Changes to a nanobody directed at a Chloroflexota JAB1/MPN/MOV34 domain protein

An exposed phenylalanine stood out from a helix at the binding site, surrounded by leucines and bordered by glutamates. The target was a JAB1/MPN/MOV34 metalloenzyme domain-containing protein from unclassified Chloroflexota, and the binder was a 120-residue nanobody (VHH). All structures and binding effects came from computation, not measurement.

Target sequence: MSPDSVQISQTAMRIMERQVREAAPLEACGLVGGPPGRGQLVLPVENAAASPTRFRMAPQGQLDALFSLERRGLELVAIYHSHPAGPVMPSATDLEEAAYPEAAYLIWAPDATGWSCRAFALREGQFQLVPLEVVG

Starting binder sequence: QVQLQESGGGLVQAGGSLRLSCAASGSTSSIFFMGWYRQAPGKEREFVAGIFGNGIIFYADSVKGRFTISRDNDTVYLQMNSLKPEDTAVYYCAALLFGRLRRGPLKLYWGQGTQVTVSS

A model of the two together, with the target as the first chain:
């Protein structure tokens, strides 16, 4: 079941923002885990594409992060990546390569003062914008 | 709630081939990743190859070009060609699932393993 909304802790939001900012102009990516429905743990993953317009989580890093969530008894709450040249919207490639149908997808893109983030859910083969609540 | 059964292991000479199978049964609709790991005596279990539900495939560098993973429904295959003595290990099938009611913790299931022995 894809989510109707997603909660992400303020700390997790700051960790992701730092990673995407420091990786620019290349796309950055990773996973967010936590208790059900609440993203608290950010697991950055190397972008094996090394590209400003595409991401591909390095396979071993991606699997290590997934197994880490499993060992900790955590939910996979969200997948994130960045669009350093914008927009803060998923691309057609993002849709084609979506591998996690029950997680939220977080897209980061720069704005006038820093970076902004939007959340999406995969429903019937399409990404739909969902509320992102920053908590804590 | 998911059971994984491997088959196809055995003894083969270097340069030979084997095909492993892993059949998943039970509540399999939540599986979003299936893959193969291996463990040689005295070593940690290591990733070999995997396939996500959307068909994306990954291989460890040590097996690229020699091993091929494929899927047919809830069964995953590992075709192992040009086998080397260092491929000798117990091969385990793994499956990752979203948790109960498609929310909650990830669940990881392992098969019992199948021995692959490659002689010089």
């Amino acid at each position: 079941m894809s989510p109707d909304s997603v909660q992400i802790s303020q700390t997790a939001m700051r960790i992701m923002e730092r990673q995407v900012r420091e990786a620019a102009p290349l796309e950055a990516c990773g996973l967010v885990g936590g208790p059900p429905g609440r993203g608290q743990l950010v697991l950055p993953v190397e972008n094996a594409a090394a590209s400003p317009t595409r991401f591909r989580m390095a396979p071993q890093g991606q699997l290590d992060a997934l197994f880490s969530l499993e060992r900790r008894g955590l939910e996979l709450v969200a997948i994130y990546h960045s669009h350093p040249a914008g927009p803060v919207m998923p691309s057609a490639t993002d849709l084609e390569e979506a591998a996690y149908p029950e997680a939220a997808y977080l897209i980061w893109a720069p704005d006038a003062t820093g970076w902004s983030c939007r959340a999406f859910a995969l429903r019937e083969g399409q990404f739909q914008l969902v509320p992102l609540e920053v908590v804590g | 709630q998911v059971q994984l059964q491997e088959s196809g292991g055995g003894l083969v000479q270097a340069g030979g081939s084997l095909r492993l199978s892993c059949a998943a049964s039970g509540s399999t609709s939540s599986i979003f990743f299936m893959g193969w790991y291996r463990q040689a005596p005295g070593k940690e279990r290591e990733f070999v190859a995997g396939i996500f539900g959307n068909g994306i495939i990954f291989y460890a560098d040590s097996v690229k070009g020699r091993f091929t993973i494929s899927r047919d429904n809830d069964t995953v295959y590992l075709q192992m060609n040009s086998l080397k003595p260092e491929d000798t290990a117990v091969y385990y099938c793994a499956a990752l699932l979203f948790g109960r009611l498609r929310r909650g913790p990830l669940k990881l299931y392992w098969g019992q393993g199948t021995q692959v022995t490659v002689s010089s």

Numbering ran sequentially along each chain rather than by an antibody scheme, and residues belong to the binder unless marked as the target's. In the starting model, that phenylalanine, target F67, lay against framework residues Y37 and W110 and against L96 and L108 of CDR3, the third binding loop. F33 of CDR1 and framework F47 met target L63, while CDR2 reached from target P59 to the loop carrying target Y100.

1. The G104->N/P105->G/L106->Y variant was predicted to bind far worse than the starting design. In CDR3, the G104 backbone had hydrogen-bonded to target E75, P105 had rested on target G73 and L74, and L106 had sat among target L69, E70 and L76. The variant could not be placed reliably, so crowding by tyrosine and an altered loop shape were only possible causes.

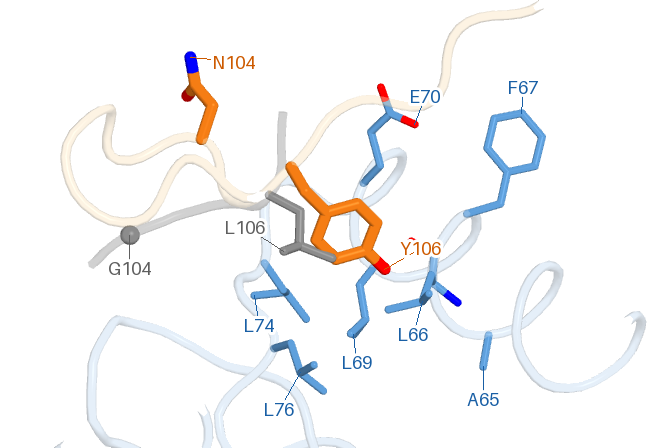
L106->Y and G104->N near target L69, E70, L74 and L76, with old side chains gray, new ones orange and target residues blue. These views use one predicted model apiece and draw its polar contacts as dashes; the text goes by what most predictions agree on, which may be fewer bonds.

2. For F32->Y/R103->Y/L106->F, the computed verdict was strongly destabilizing for binding. F32 of CDR1 had contacted target L66 and Y100, whereas R103 had only grazed target E75. No dependable complex emerged. An aromatic ring may again have been too bulky at position 106, but its effect was not isolated.

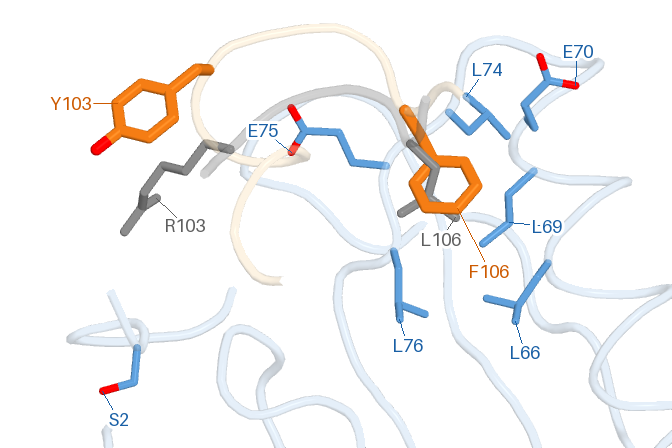
L106->F and R103->Y with target L69, E70, E75 and L76.

3. In silico, the affinity of F58->V/F98->R declined relative to the starting design. F58 of CDR2 had covered target P59 and Q62, and F98 of CDR3 had lain along target Y100, P101 and E102. Losing either ring could have cost nonpolar contact, although the variant's position was too uncertain to tell.

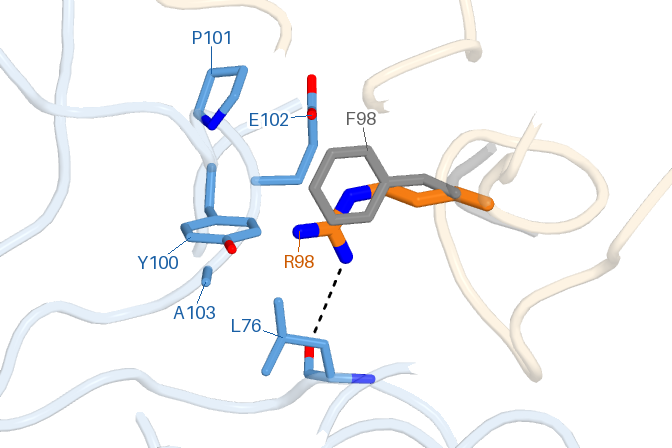
F98->R beside target Y100, P101 and E102.

4. Of the starting design and F33->R/F52->K/R102->K, the better predicted binder was by far the starting design. F33 had touched target L63, F52 of CDR2 had met target L66, A99 and Y100, and R102 had formed a salt bridge with target E102. No trustworthy arrangement was found. Lysine preserved the charge at position 102, so the new charges facing nonpolar surface were the likelier problem.

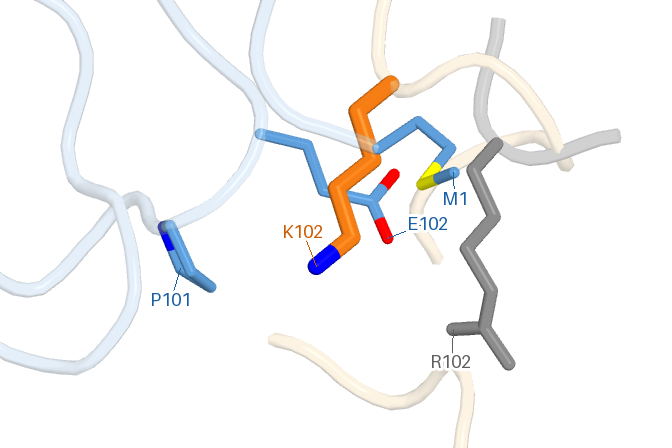
R102->K near target M1, P101 and E102, with the variant superimposed on the earlier design's pose.

5. When N54->V/I56->H was applied, predicted binding stayed about level, and the starting design was kept. N54 had hydrogen-bonded to the backbone of target E97 and A98, and I56 had leaned on target E97. Neither replacement held a steady contact, and F52 traded target A99 and Y100 for target L63. This suggested that the original CDR2 contacts with that loop were replaceable.

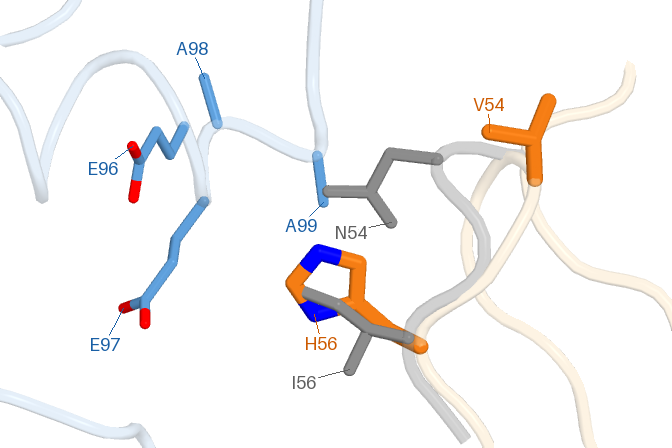
N54->V and I56->H beside target E97, A98 and A99.

6. After F32->I/L96->Y/L106->N, the binder was expected to bind more loosely. I32 retained the contacts of F32, and Y96 added a hydrogen bond to the backbone of target L66. However, polar N106 only skimmed the hollow that leucine had filled, its backbone bond to target L74 was gone, and the binder shifted. The new hydrogen bond apparently did not compensate.

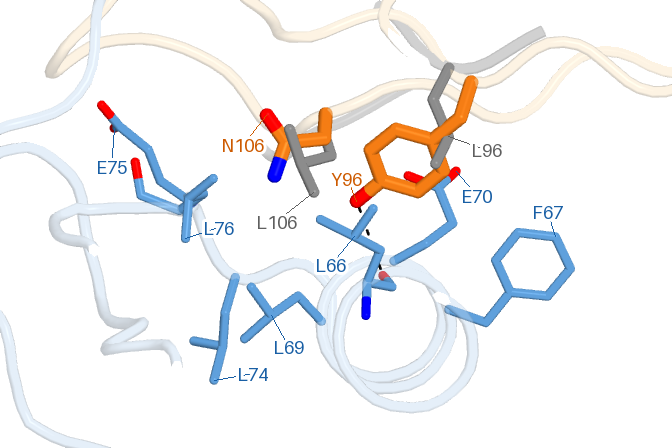
L106->N and L96->Y with target L66, F67, E70 and L74.

7. The F32->V/F98->L variant was predicted to bind better and became the best design so far. V32 kept target Y100 but released target L66, while L98 left target Y100, P101 and E102 for target L76. F52 moved onto target P59 and L63, and N54 lost its bond to target A98. Smaller nonpolar side chains may have eased the fit, but neither change could be credited alone.

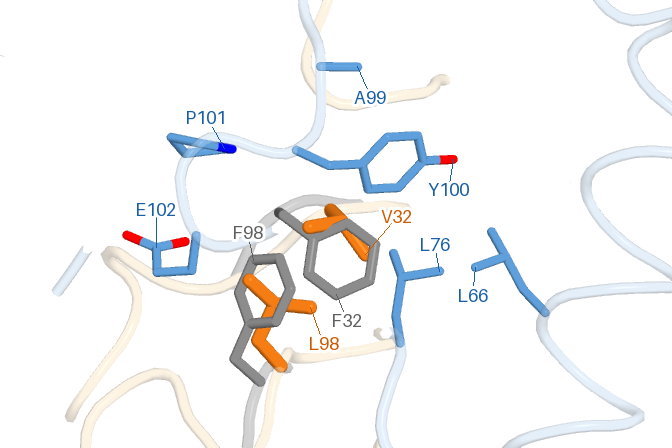
F98->L and F32->V with target L66, L76 and Y100.

8. The computed verdict on R102->F/K107->L/L108->Y was a large loss of binding relative to the best design so far. R102 had held no lasting contact in that design and K107 had merely brushed target E70, but L108 had pressed against target F67 and E70. That made the larger tyrosine a plausible cause, though there was no reliable complex to check.

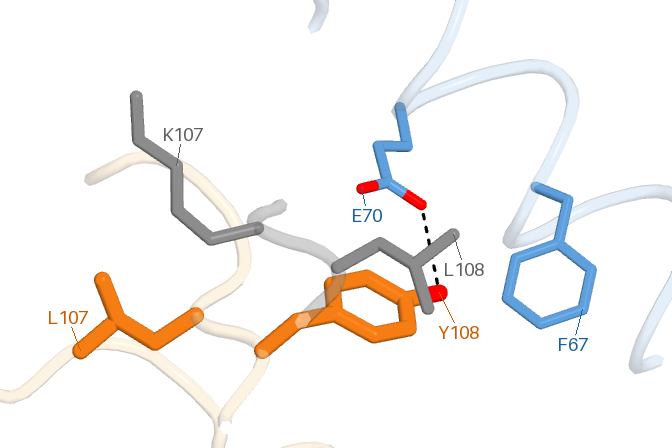
L108->Y and K107->L beside target F67 and E70.

9. In silico, the affinity of G53->R/P105->R improved, and both changes were carried forward. Where glycine had made no stable contact, R53 formed a salt bridge with target E102 and a hydrogen bond to the backbone of target A99. R105 gave up proline's contacts with target G73 and L74 and scarcely reached target E75. A backbone bond from G104 to target L76 replaced that from L106 to target L74. The fit of a long, positive side chain at position 53 to the acidic rim offered the simplest explanation, although the CDR3 adjustment may also have contributed.

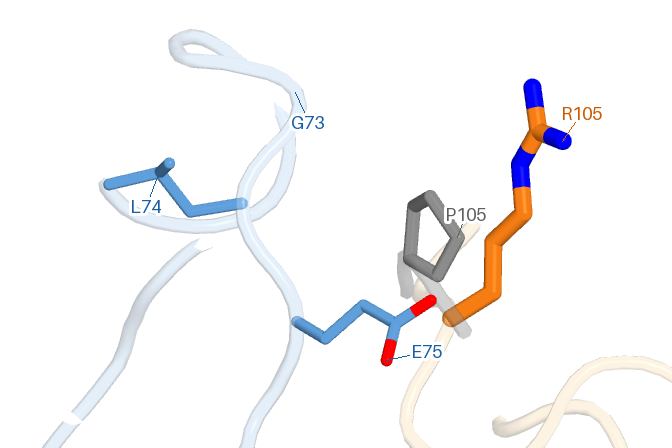
P105->R beside target G73, L74 and E75.

10. Between the best design so far and F52->S/L98->F/G104->K, the prediction heavily favored the former. F52 had covered target P59, Q62 and L63, L98 had met target L76, Y100 and E102, and G104 had paired with the backbone of target L76. The variant's placement was unresolved. Serine may have left a gap, and lysine may have hindered the close approach that glycine allowed.

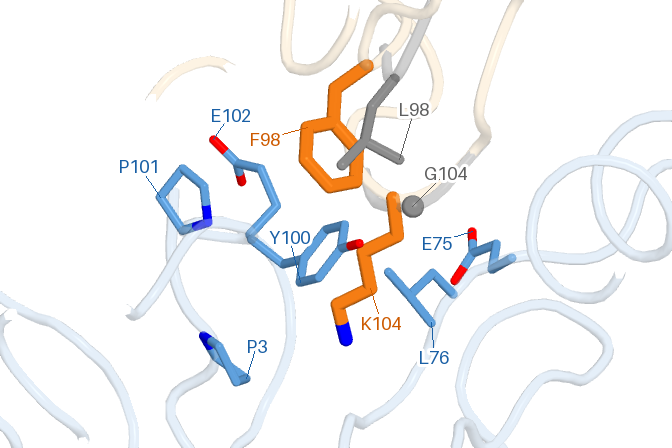
L98->F and G104->K with target E75, L76, Y100 and E102.

11. When L98->F/L108->Y was applied, modelled binding went down. F98 kept leucine's partners and added target A103. Y108 stayed against target F67 and E70 but lost the backbone hydrogen bond to the latter, and L96 parted from target F67. Disturbance around that phenylalanine may have outweighed the added contact, though either change could have been responsible.

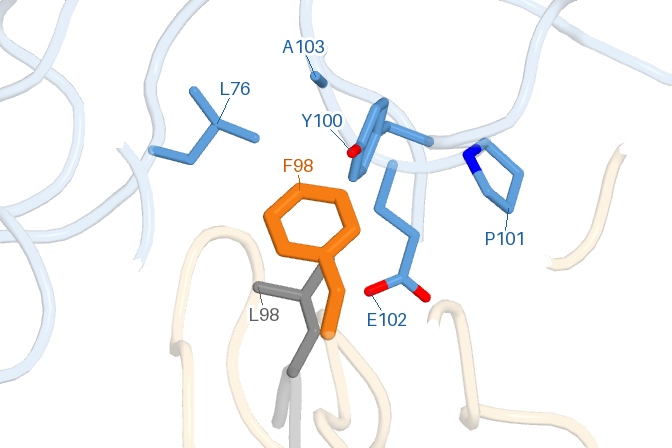
L98->F among target L76, Y100, E102 and A103.

12. After F33->Y/F52->I/L108->Y, much looser binding was expected. F33 and F52 had both contacted target L63, and L108 had adjoined target F67, so all the changes fell along the same helix. An added hydroxyl, a lost ring or extra bulk could each have spoiled the fit, but the model gave no credible view of the new contacts.

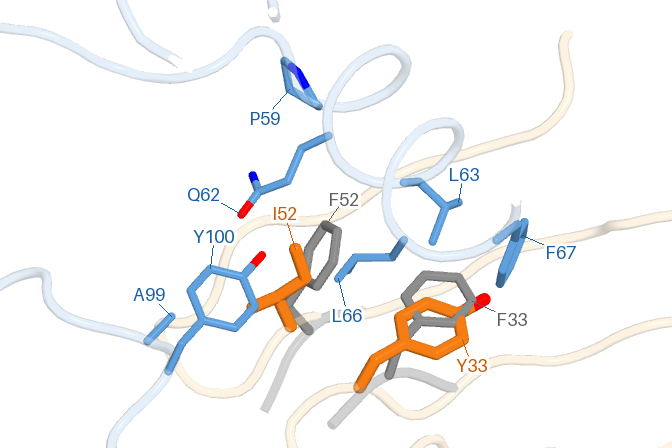
F52->I and F33->Y with target P59, Q62 and L63.

13. The F58->W/R105->H/L108->I variant was predicted to bind worse than the best design so far. F58 had spanned target P59, Q60 and L63, whereas tryptophan reached only the proline. H105, like arginine, hardly met target E75. I108 lost the backbone bond to target E70, and L96 again left target F67. Shape seemed to matter along this helix, beyond nonpolar character alone.

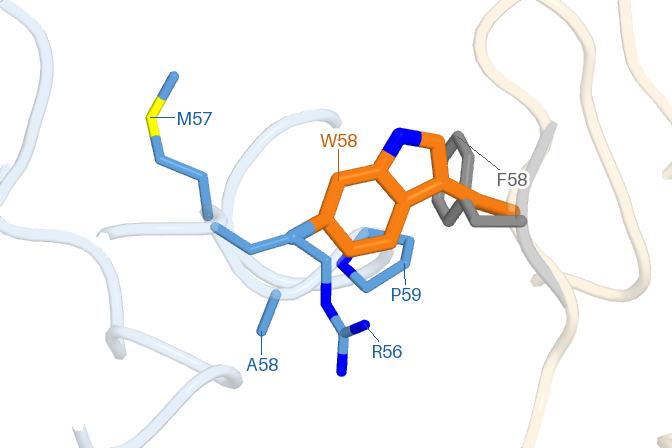
F58->W near target R56 and P59, with the old binder superimposed on the new pose.

14. For F52->N/R53->E, the computed effect was strongly destabilizing for binding. N52 lost the ring's hold on target P59, Q62 and L63. E53 lost both the salt bridge to target E102 and the hydrogen bond to target A99. Uncovered nonpolar surface and repulsion between the glutamates were both reasonable explanations.

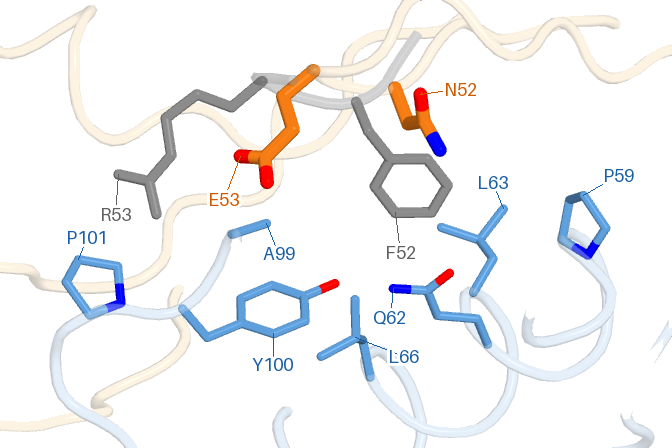
F52->N and R53->E with target P59, L63, A99 and Y100.

15. In silico, the affinity of F58->L/R100->K was on par with the best design so far, and the changes were not kept. L58 preserved the contacts with target P59, Q60 and L63, suggesting that aromaticity was unnecessary there. K100 remained peripheral, glancing off target M1, as arginine had, and off target E102.

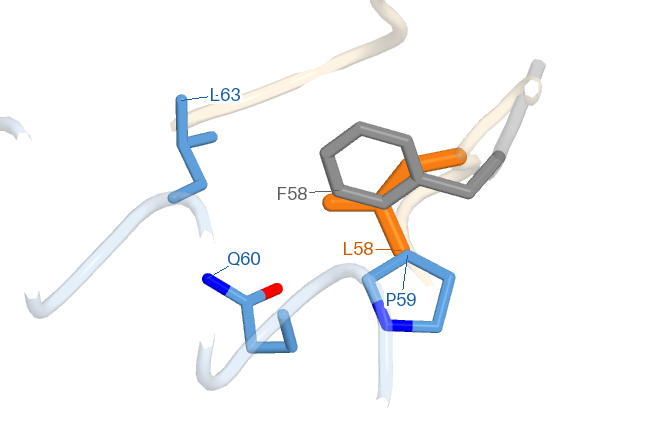
F58->L against target P59, Q60 and L63.

16. Of the best design so far and L98->D/R105->H, the former was the better predicted binder. D98 lost target L76 and Y100 and stayed beside target E102, a like charge. H105 gained a hydrogen bond to the backbone of target G73, while the loop's backbone pairing reverted from target L76 to target L74. An acid in a partly nonpolar, partly acidic spot was the more probable liability.

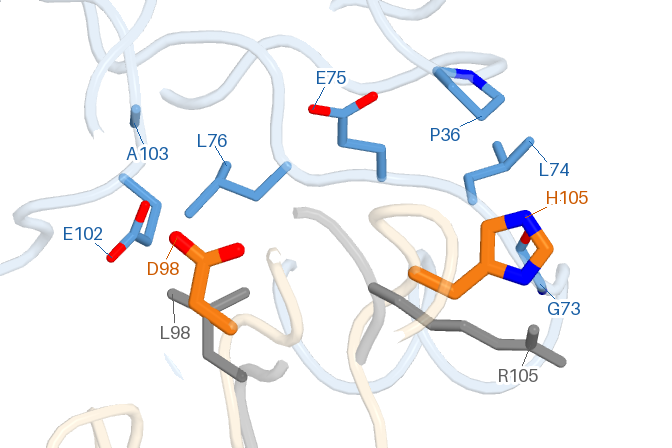
L98->D and R105->H with target G73, L76 and E102.

17. With F58->S/R105->Y applied, predicted binding fell. S58 made only faint contact with target P59 and Q60 and none with target L63, while Y105 stayed as marginal to target E75 as arginine had been. Since leucine had been tolerated at position 58, serine was probably too small and polar to cover that patch.

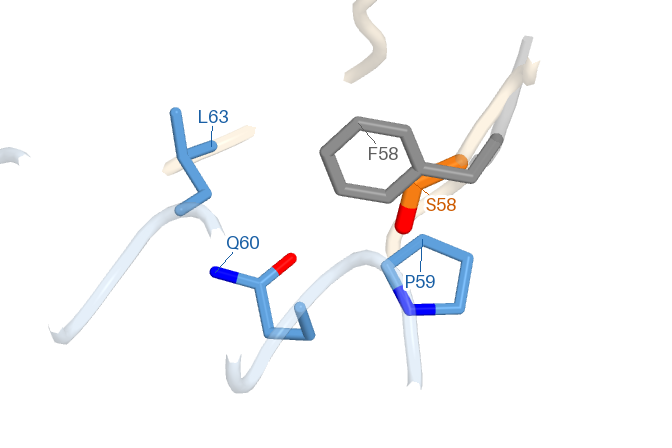
F58->S beside target P59, Q60 and L63.

18. After I57->T/R100->P/L101->V, the binder was expected to bind more tightly, and the changes were kept. None of the new residues touched the target consistently, and R100 and L101 had only brushed target M1, so direct contacts did not explain the gain. Nearby, R102 acquired a salt bridge with target E75 and R103 reached target S2, perhaps because CDR3 had been reshaped.

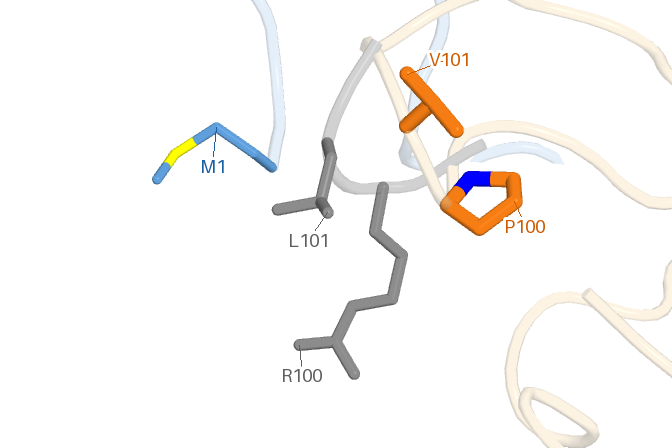
R100->P and L101->V near target M1.

The best design overall carried F32->V/G53->R/I57->T/F98->L/R100->P/L101->V/P105->R. It was predicted to bind far better than the starting design, and its interface was modelled with confidence.

Final binder sequence: QVQLQESGGGLVQAGGSLRLSCAASGSTSSIVFMGWYRQAPGKEREFVAGIFRNGITFYADSVKGRFTISRDNDTVYLQMNSLKPEDTAVYYCAALLLGPVRRGRLKLYWGQGTQVTVSS

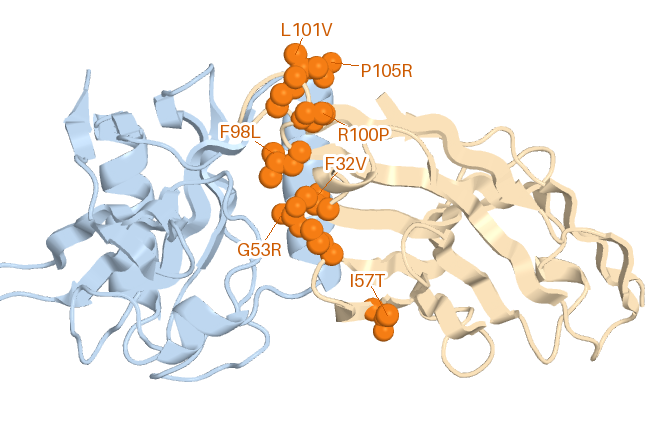
The whole final complex, with the target pale blue, the binder pale orange and side chains that differ from the start as orange spheres.

The predictions favored a closely fitted nonpolar cover for the target helix. F33, F47, F52 and F58 gathered around target L63, with Y37, L96 and L108 around target F67 and L106 against target L66, L69 and E70. The preferred residues were phenylalanine at position 52, leucine at 106 and 108, and either of these at 58. Valine at 32 and leucine at 98 were jointly favored over phenylalanines.

At the acidic rim, the predictions favored arginines within reach of glutamates, with R53 at target E102 and R102 at target E75, and a glycine at 104 that paired with the target backbone. They argued against charged or small polar residues on the nonpolar face, acids near target E102, and larger rings at positions 58, 106 and 108. Because every variant combined changes, these preferences for individual positions remained inferences.